Q: Which surface does this minibinder cover on its target, a bacterial Nudix hydrolase domain-containing protein?

The target sequence is: MKVENKINVRVRLVIIHNRKVLVQYRQKGDYYHYIGGHLEYGETIETACIRETKEECGNGVDFDFQKILYIRDFIKPDEDEHSLELFILGSIDKTGKLDGLKDPEHSDGSVWLAWLDIDNLPDNLLPKTLSPKLLRDFNSGFPKEGEYIGEIE

The 65-residue starting binder is: VLDFDYDDPEDRAAALRLANALERYANHGPPESEEDRVRKAEARELAREIFKRLDESKYFGEALQ

This is the structural model for those sequences.
């Protein structure tokens, strides 16, 4: 079956509070990933981050956009997948009661938020190779400009 | 949403094709009527739900490596 291919854009939120990174745990597959999602037609990067924050963390939680940290390719030809992922540094105004908060869009309770220690990010936080880079950049000061990091895992 | 198995690569590809088609339909020109506006809004919301499941499932293969 032939389908018109589309390159999608996805925002991933890098939210760091008290040396912990806010991520989402997916019980099926036993992995963590950065919160965020598909950039929708008509949105800016900032409005997508604001919307994803409200969807993931609660409608009363506001995201403060700071900068683009990283840009990576995510390509899986066998799945017709071609995305550009933007890792966005920002903060949220309400950090309490998020640890373990179930994602209401998953009715079976299989997905929840977690705060992970940036000094000890687990191997199953994806993309895996981003974790040591994030820690180095956090400790030395994030670069002024967003960085293209290619097709990393 | 729509009975896809989002852990199966073939189903992810099919879901992605549907979500892209829905988004393309929803964004094709301004609405021609109130009924058209409602249909486009519904398609956009369905695409959003499918994209959400896809965005959470796309890393499954990376976790196994």
């Amino acid at each position: 079956m032939k389908v018109e291919n589309k390159i999608n854009v996805r925002v991933r939120l890098v939210i760091i509070h008290n040396r912990k990174v806010l991520v989402q745990y997916r019980q099926k597959g036993d992995y963590y990933h950065y919160i965020g999602g598909h950039l929708e037609y008509g949105e800016t990067i900032e409005t997508a981050c604001i919307r994803e924050t409200k969807e993931e963390c609660g409608n009363g939680v506001d995201f403060d956009f700071q900068k683009i940290l990283y840009i990576r390719d995510f390509i899986k030809p066998d799945e017709d997948e071609h995305s550009l992922e933007l890792f966005i540094l920002g903060s949220i105004d309400k950090t309490g009661k998020l640890d373990g908060l179930k994602d209401p869009e998953h009715s079976d309770g299989s997905v929840w938020l977690a705060w992970l220690d940036i000094d000890n990010l687990p191997d199953n936080l994806l993309p895996k190779t981003l974790s040591p880079k994030l820690l180095r950049d956090f400790n030395s000061g994030f670069p002024k400009e967003g960085e293209y990091i290619g097709e990393i895992e | 949403v729509l009975d896809f198995d989002y852990d199966d690569p073939e189903d992810r590809a099919a879901a992605l094709r549907l979500a892209n088609a829905l988004e393309r339909y929803a964004n094709h020109g301004p609405p021609e009527s109130e009924e058209d506006r409602v249909r486009k809004a519904e398609a956009r919301e369905l695409a959003r739900e499918i994209f959400k499941r896809l965005d959470e499932s796309k890393y499954f293969g990376e976790a196994l490596q």

A: It covers a highly charged patch of strands and surrounding loops. The binder's second helix lies across target R10, R12, Y31, H33 and F74, while its first helix runs from the target's acidic E79 and D80 toward K6 and Y41. All structures and changes in binding described here are computed, not measured. Each mutant alters the parent, meaning the best binder so far.

Q: Would F51Y with E62R likely compromise the binder's hold on the target?

A: Yes, likely severely. In the parent's second helix, F51 rests against target H38, and E62 forms a salt bridge with target R72. The charge reversal may repel R72, and the added hydroxyl may crowd H38, but the mutant has no reliable modelled position to test either idea.

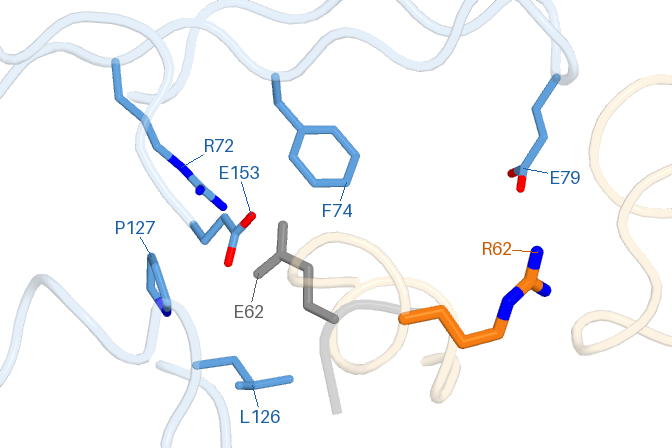
E62R overlaid on the parent's pose near target R72 and L126, with the old side chain gray, the new one orange and target residues blue. Dashes in these pictures mark polar contacts in a single prediction; the description keeps to bonds found in a majority of the models.

Q: Is predicted binding better after E23Y and S57E, or not?

A: Not better; it's far worse. In the first helix, E23 pairs with target K6 and hydrogen-bonds to target H38; in the second, S57 hydrogen-bonds to target R26. Tyrosine removes the charge that complements K6, a plausible cost, though the mutant's placement is uncertain and S57E may contribute.

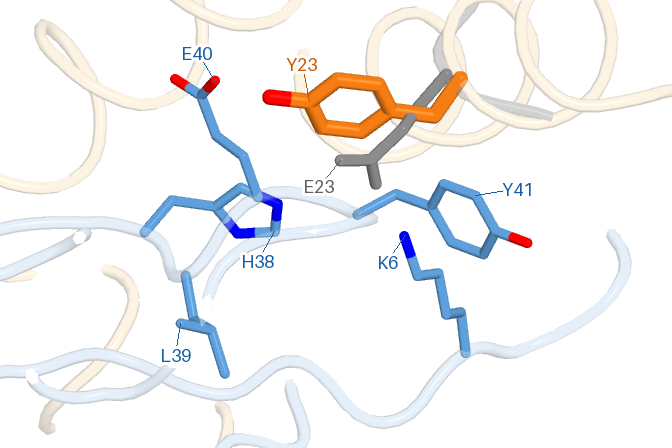
E23Y overlaid on the parent's pose beside target K6, H38 and Y41.

Q: Do P9Y and D55E compromise binding relative to the parent?

A: Yes, the predicted loss is large, and no dependable pose emerges. First-helix P9 leans on target E79. Second-helix D55 forms a salt bridge with target R10, sits against G37 and hydrogen-bonds to the backbone of H38. Glutamate keeps the charge but may be too long for that arrangement; the bulky tyrosine is another suspect.

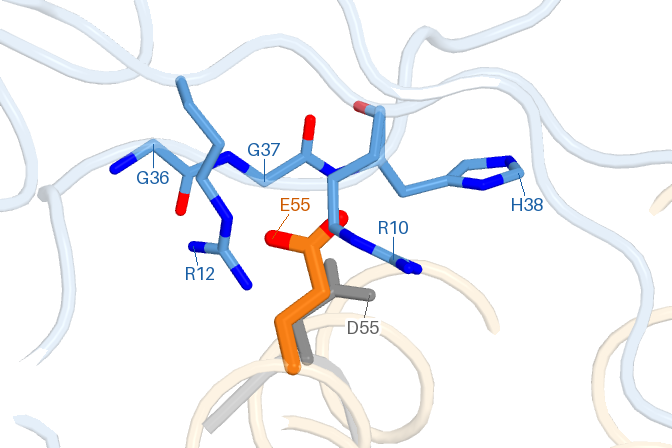
D55E overlaid on the parent's pose among target R10, R12, G37 and H38.

Q: Is the mutant with D7F and L16Y predicted to bind more strongly?

A: No, it appears to bind more weakly. D7, in a binder loop, makes salt bridges with target R26 and K28, which phenylalanine cannot do. First-helix L16 only grazes target N8 and the acidic E79 to E81. Lost charge pairing could explain the decline, but neither new ring can be placed with confidence.

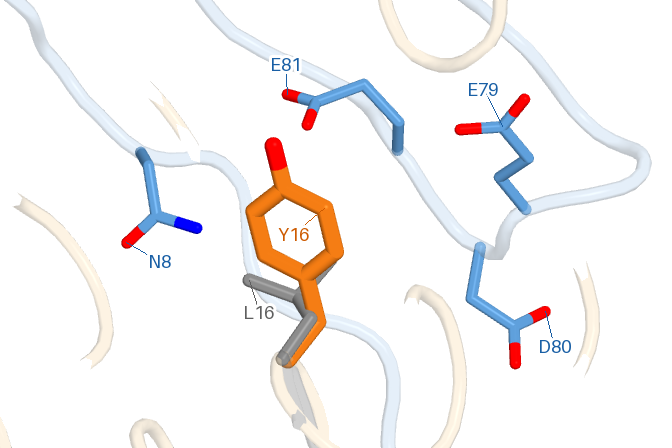
L16Y overlaid on the parent's pose near target N8, E79, D80 and E81.

Q: Would E49R with G61S likely loosen the binder's hold?

A: Unlikely; the hold would probably tighten, so this mutant becomes the parent. Neither second-helix position has a steady target contact beforehand. Now R49 brushes target E105, S61 brushes target K76 and E79, and binder K52 gains a salt bridge with target D103. A positive charge may suit that acidic loop, though the two mutations cannot be judged separately.

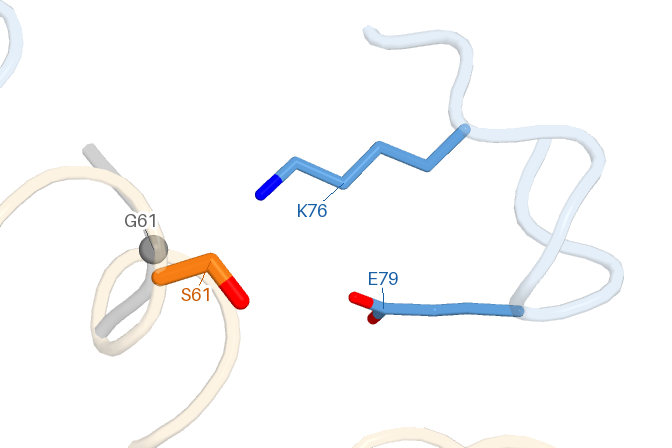
G61S beside target K76 and E79.

Q: Is binding expected to be better after R17T and F51S, or not?

A: No, it's expected to be much worse. Parent R17, in the first helix, forms a salt bridge with target D80, while F51 covers target H38. Short, neutral replacements would presumably give up both the charge pair and the ring contact, although how this mutant docks is unresolved.

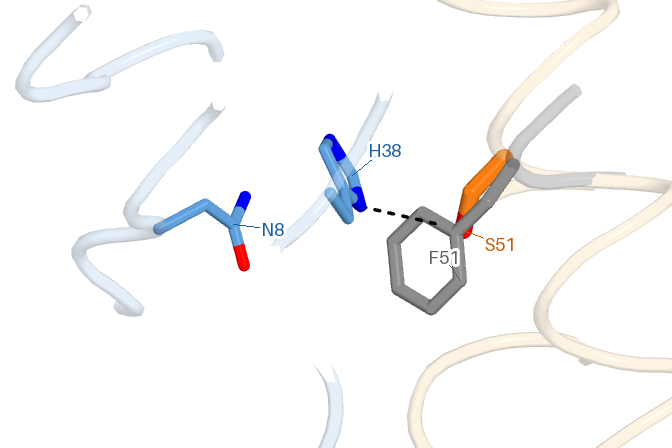
F51S near target N8 and H38.

Q: Do L16Y and Y59V compromise binding compared with the parent?

A: Yes, heavily, according to the prediction. Second-helix Y59 nestles among target Y31, H33, F74 and L126 and hydrogen-bonds to target R12, R72 and E85. Valine has neither the ring nor the hydroxyl, so it probably leaves that pocket unsatisfied. There is no trustworthy pose, however, and L16Y may share the blame.

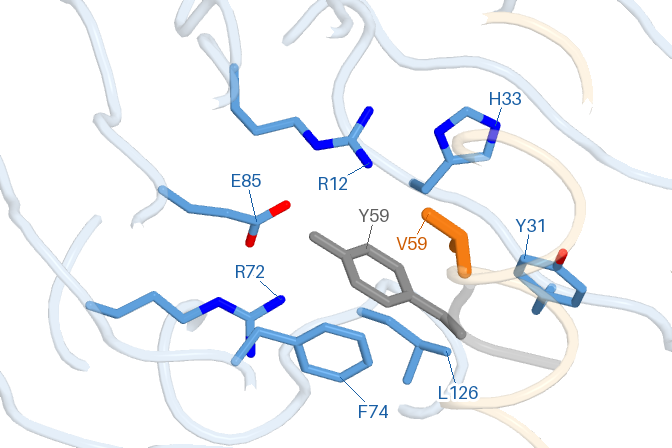
Y59V among target R12, Y31, H33, R72, F74, E85 and L126.

Q: Is the N20V and E62N mutant predicted to bind the target more strongly?

A: No, it appears to bind far more weakly. First-helix N20 lies against target K6, and in this parent E62 pairs with target K76. Asparagine removes that pairing's negative charge, while valine is nonpolar and branches close to the backbone. Either could matter; the mutant's geometry is too uncertain to say.

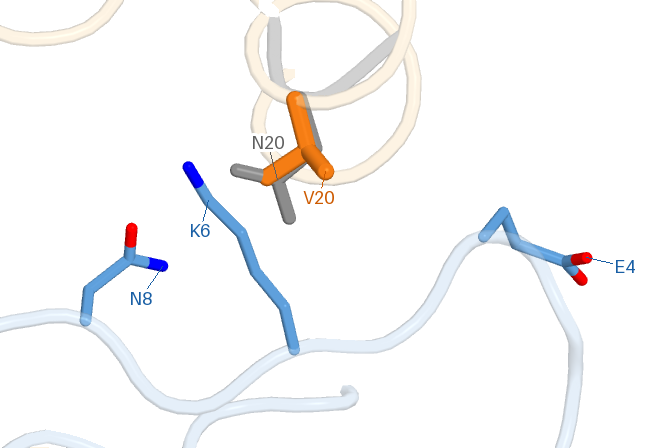
N20V overlaid on the parent's pose near target E4, K6 and N8.

Q: Would R39E with L64Q likely compromise the hold on the target?

A: Unlikely; it would probably tighten, and both mutations carry forward. Neither original second-helix residue steadily touches the target. Q64 now hydrogen-bonds to the backbone of target G29, which a leucine side chain cannot do, and binder R53 gains a bond to the backbone of target E105. E39 still has no steady partner, so contacts don't explain any part it plays.

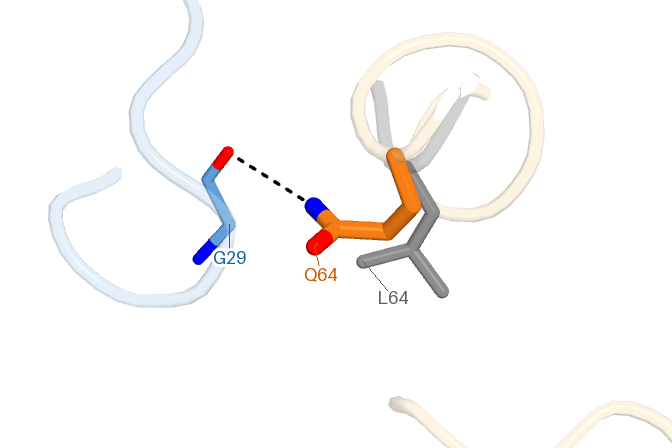
L64Q beside target G29.

Q: Is modelled binding better after R17H and A63M, or not?

A: Not better; it's much worse. H17 touches target V3 and hydrogen-bonds to target D80, but arginine's salt bridge is gone. Near the end of the second helix, M63 keeps alanine's contact with target Y31 and also reaches N124 and L126. Binder R53 and K58 lose hydrogen bonds as well, so the extra packing apparently fails to offset the polar losses.

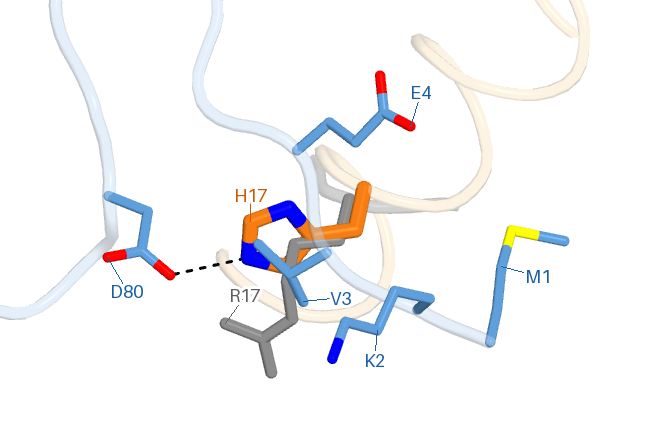
R17H near target V3, E4 and D80.

Q: Do R49E and K58P compromise binding relative to the parent?

A: Yes, predicted binding falls sharply. R49's salt bridge with target E105 disappears. Second-helix K58 lies along target R10 and F74, pairs with target E81 and bonds through its backbone to target K76; proline keeps only the R10 contact. Lacking a backbone NH, proline may also distort the helix.

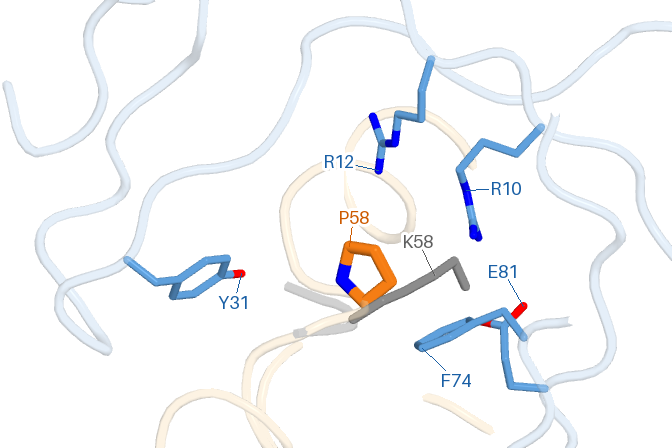
K58P among target R10, F74 and E81.

Q: Is the mutant carrying A21G and K58Q predicted to bind more strongly?

A: Yes, it appears to, and it becomes the parent. Q58 gives up the salt bridge with target E81, but stays against target R10 and F74 and hydrogen-bonds to target R12 and E85, while binder Y59 loses its R12 contacts. A neutral amide plausibly fits better than a positive charge beside R10. First-helix position 21 has no steady contact either way, though G21 could act indirectly.

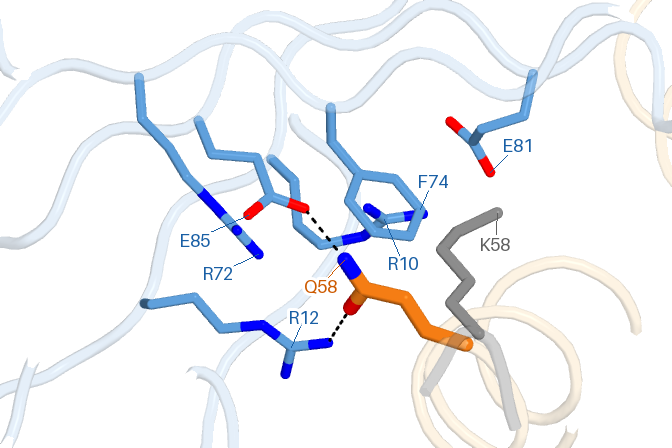
K58Q among target R10, R12, F74, E81 and E85.

Q: Would E23N with Q58W likely weaken the binder's hold?

A: Yes, likely by a great deal, with no reliable pose remaining. Parent E23 bonds to target K6, H38 and the backbone of Y41; asparagine is shorter and uncharged. Tryptophan may be too bulky at binder position 58 and is unlikely to reproduce glutamine's bonds to target R12 and E85.

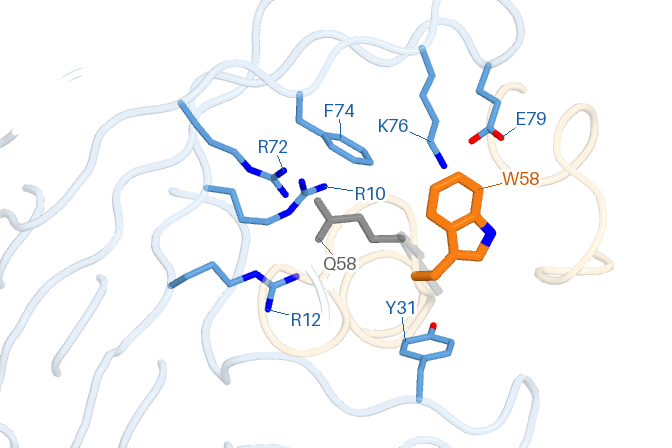
Q58W overlaid on the parent's pose near target R10, R12 and F74.

Q: Is predicted binding better after D7V and R24L, or not?

A: No, it's far worse. Valine cannot keep D7's salt bridge with target R26, echoing the earlier phenylalanine there. First-helix R24 only skims target V3 in this parent, so its contacts suggest little to lose. The missing aspartate is the clearer suspect, but the mutations come together and the docking is uncertain.

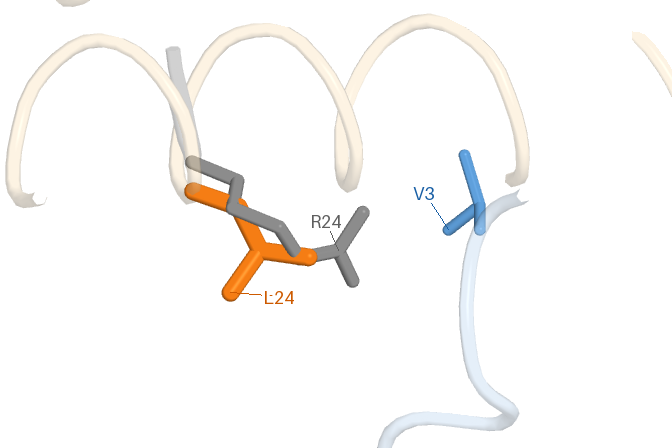
R24L beside target V3.

Q: Do R49E and F60G compromise binding compared with the parent?

A: No, the mutant is predicted to roughly match it, and the parent is kept. Second-helix F60 rests on target K28 and G29, whereas glycine only skirts target R26 and Y31. E49 drops a faint contact with target E105. Both parent side chains look dispensable here, unless the effects cancel, which casts more suspicion on proline in the earlier R49E and K58P mutant.

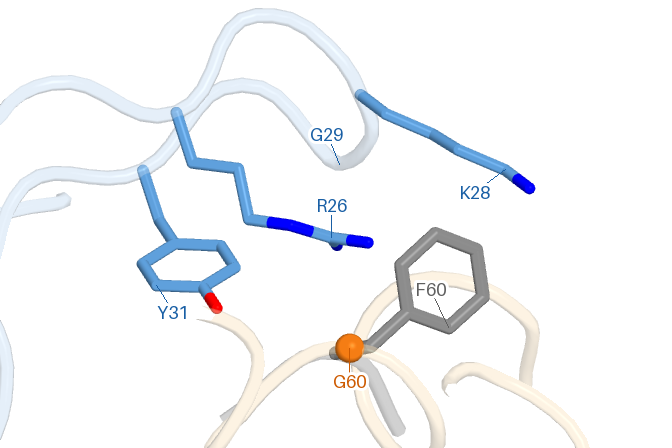
F60G near target R26, K28, G29 and Y31.

Q: Is the P9Y and A13Y mutant predicted to bind the target more strongly?

A: No, it appears to bind much more weakly. Both small first-helix residues sit against target E79. Tyrosines could hold the helix away from that loop, which would fit the earlier mutant containing P9Y, although no well-defined pose confirms it.

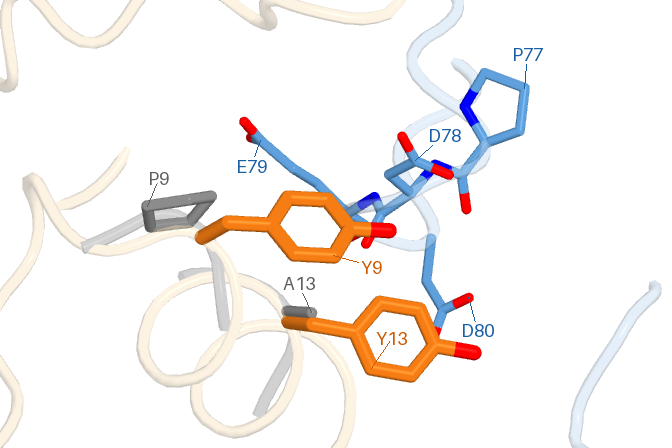
A13Y and P9Y overlaid on the parent's pose beside target P77 to D80.

Q: Would R17K with N20Q likely compromise the hold?

A: Yes, likely compromising it, so the parent stays. K17 touches target V3 instead of pairing with target D80. Q20 trades contact with target K6 for a hydrogen bond to target N8, and binder E23 loses its salt bridge with K6. Even conservative changes, it seems, can upset charge pairs by altering reach.

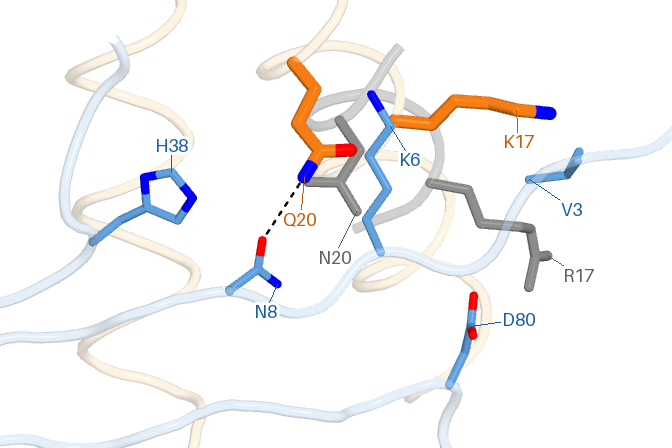
N20Q and R17K near target V3, K6, N8 and D80.

Q: Which design comes out best overall?

A: The one combining A21G, R39E, E49R, K58Q, G61S and L64Q. It is predicted to bind far better than the start, with a confidently modelled interface.

Its sequence is: VLDFDYDDPEDRAAALRLANGLERYANHGPPESEEDRVEKAEARELARRIFKRLDESQYFSEAQQ

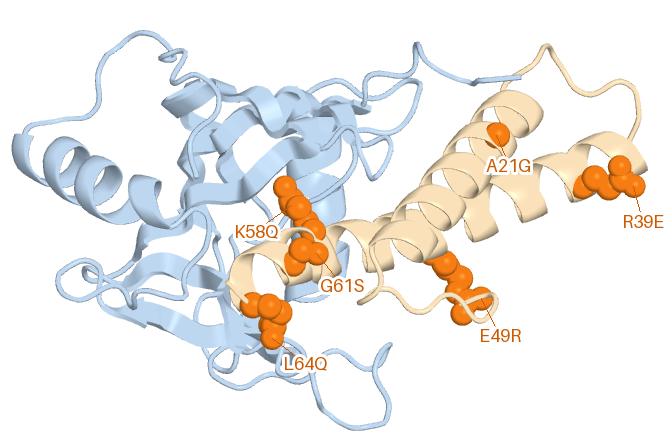
The final complex, with the target pale blue, the binder pale orange and side chains that differ from the start as orange spheres.

Q: What does this target want from a binder?

A: Every mutant changes two positions, so single-residue lessons are inferences. In the binder's second helix, the predictions favor an aromatic F51 against target H38, a short acidic D55 at target R10, and Y59 among target Y31, H33 and F74. At binder position 58 they favor a neutral amide that reaches target R12 and E85. Polar residues at 61 and 64 accompany predicted gains, while R49 and F60 seem less essential.

Elsewhere they favor matched charges: binder D7 with target R26, binder R17 with target D80, and binder E23 with target K6. Binder positions 9 and 13 do best kept small against target E79. The predictions argue against swapping those charges for neutral or hydrophobic groups, putting proline or tryptophan at 58, and assuming that lysine can replace arginine, or glutamate aspartate, simply because the charge is the same.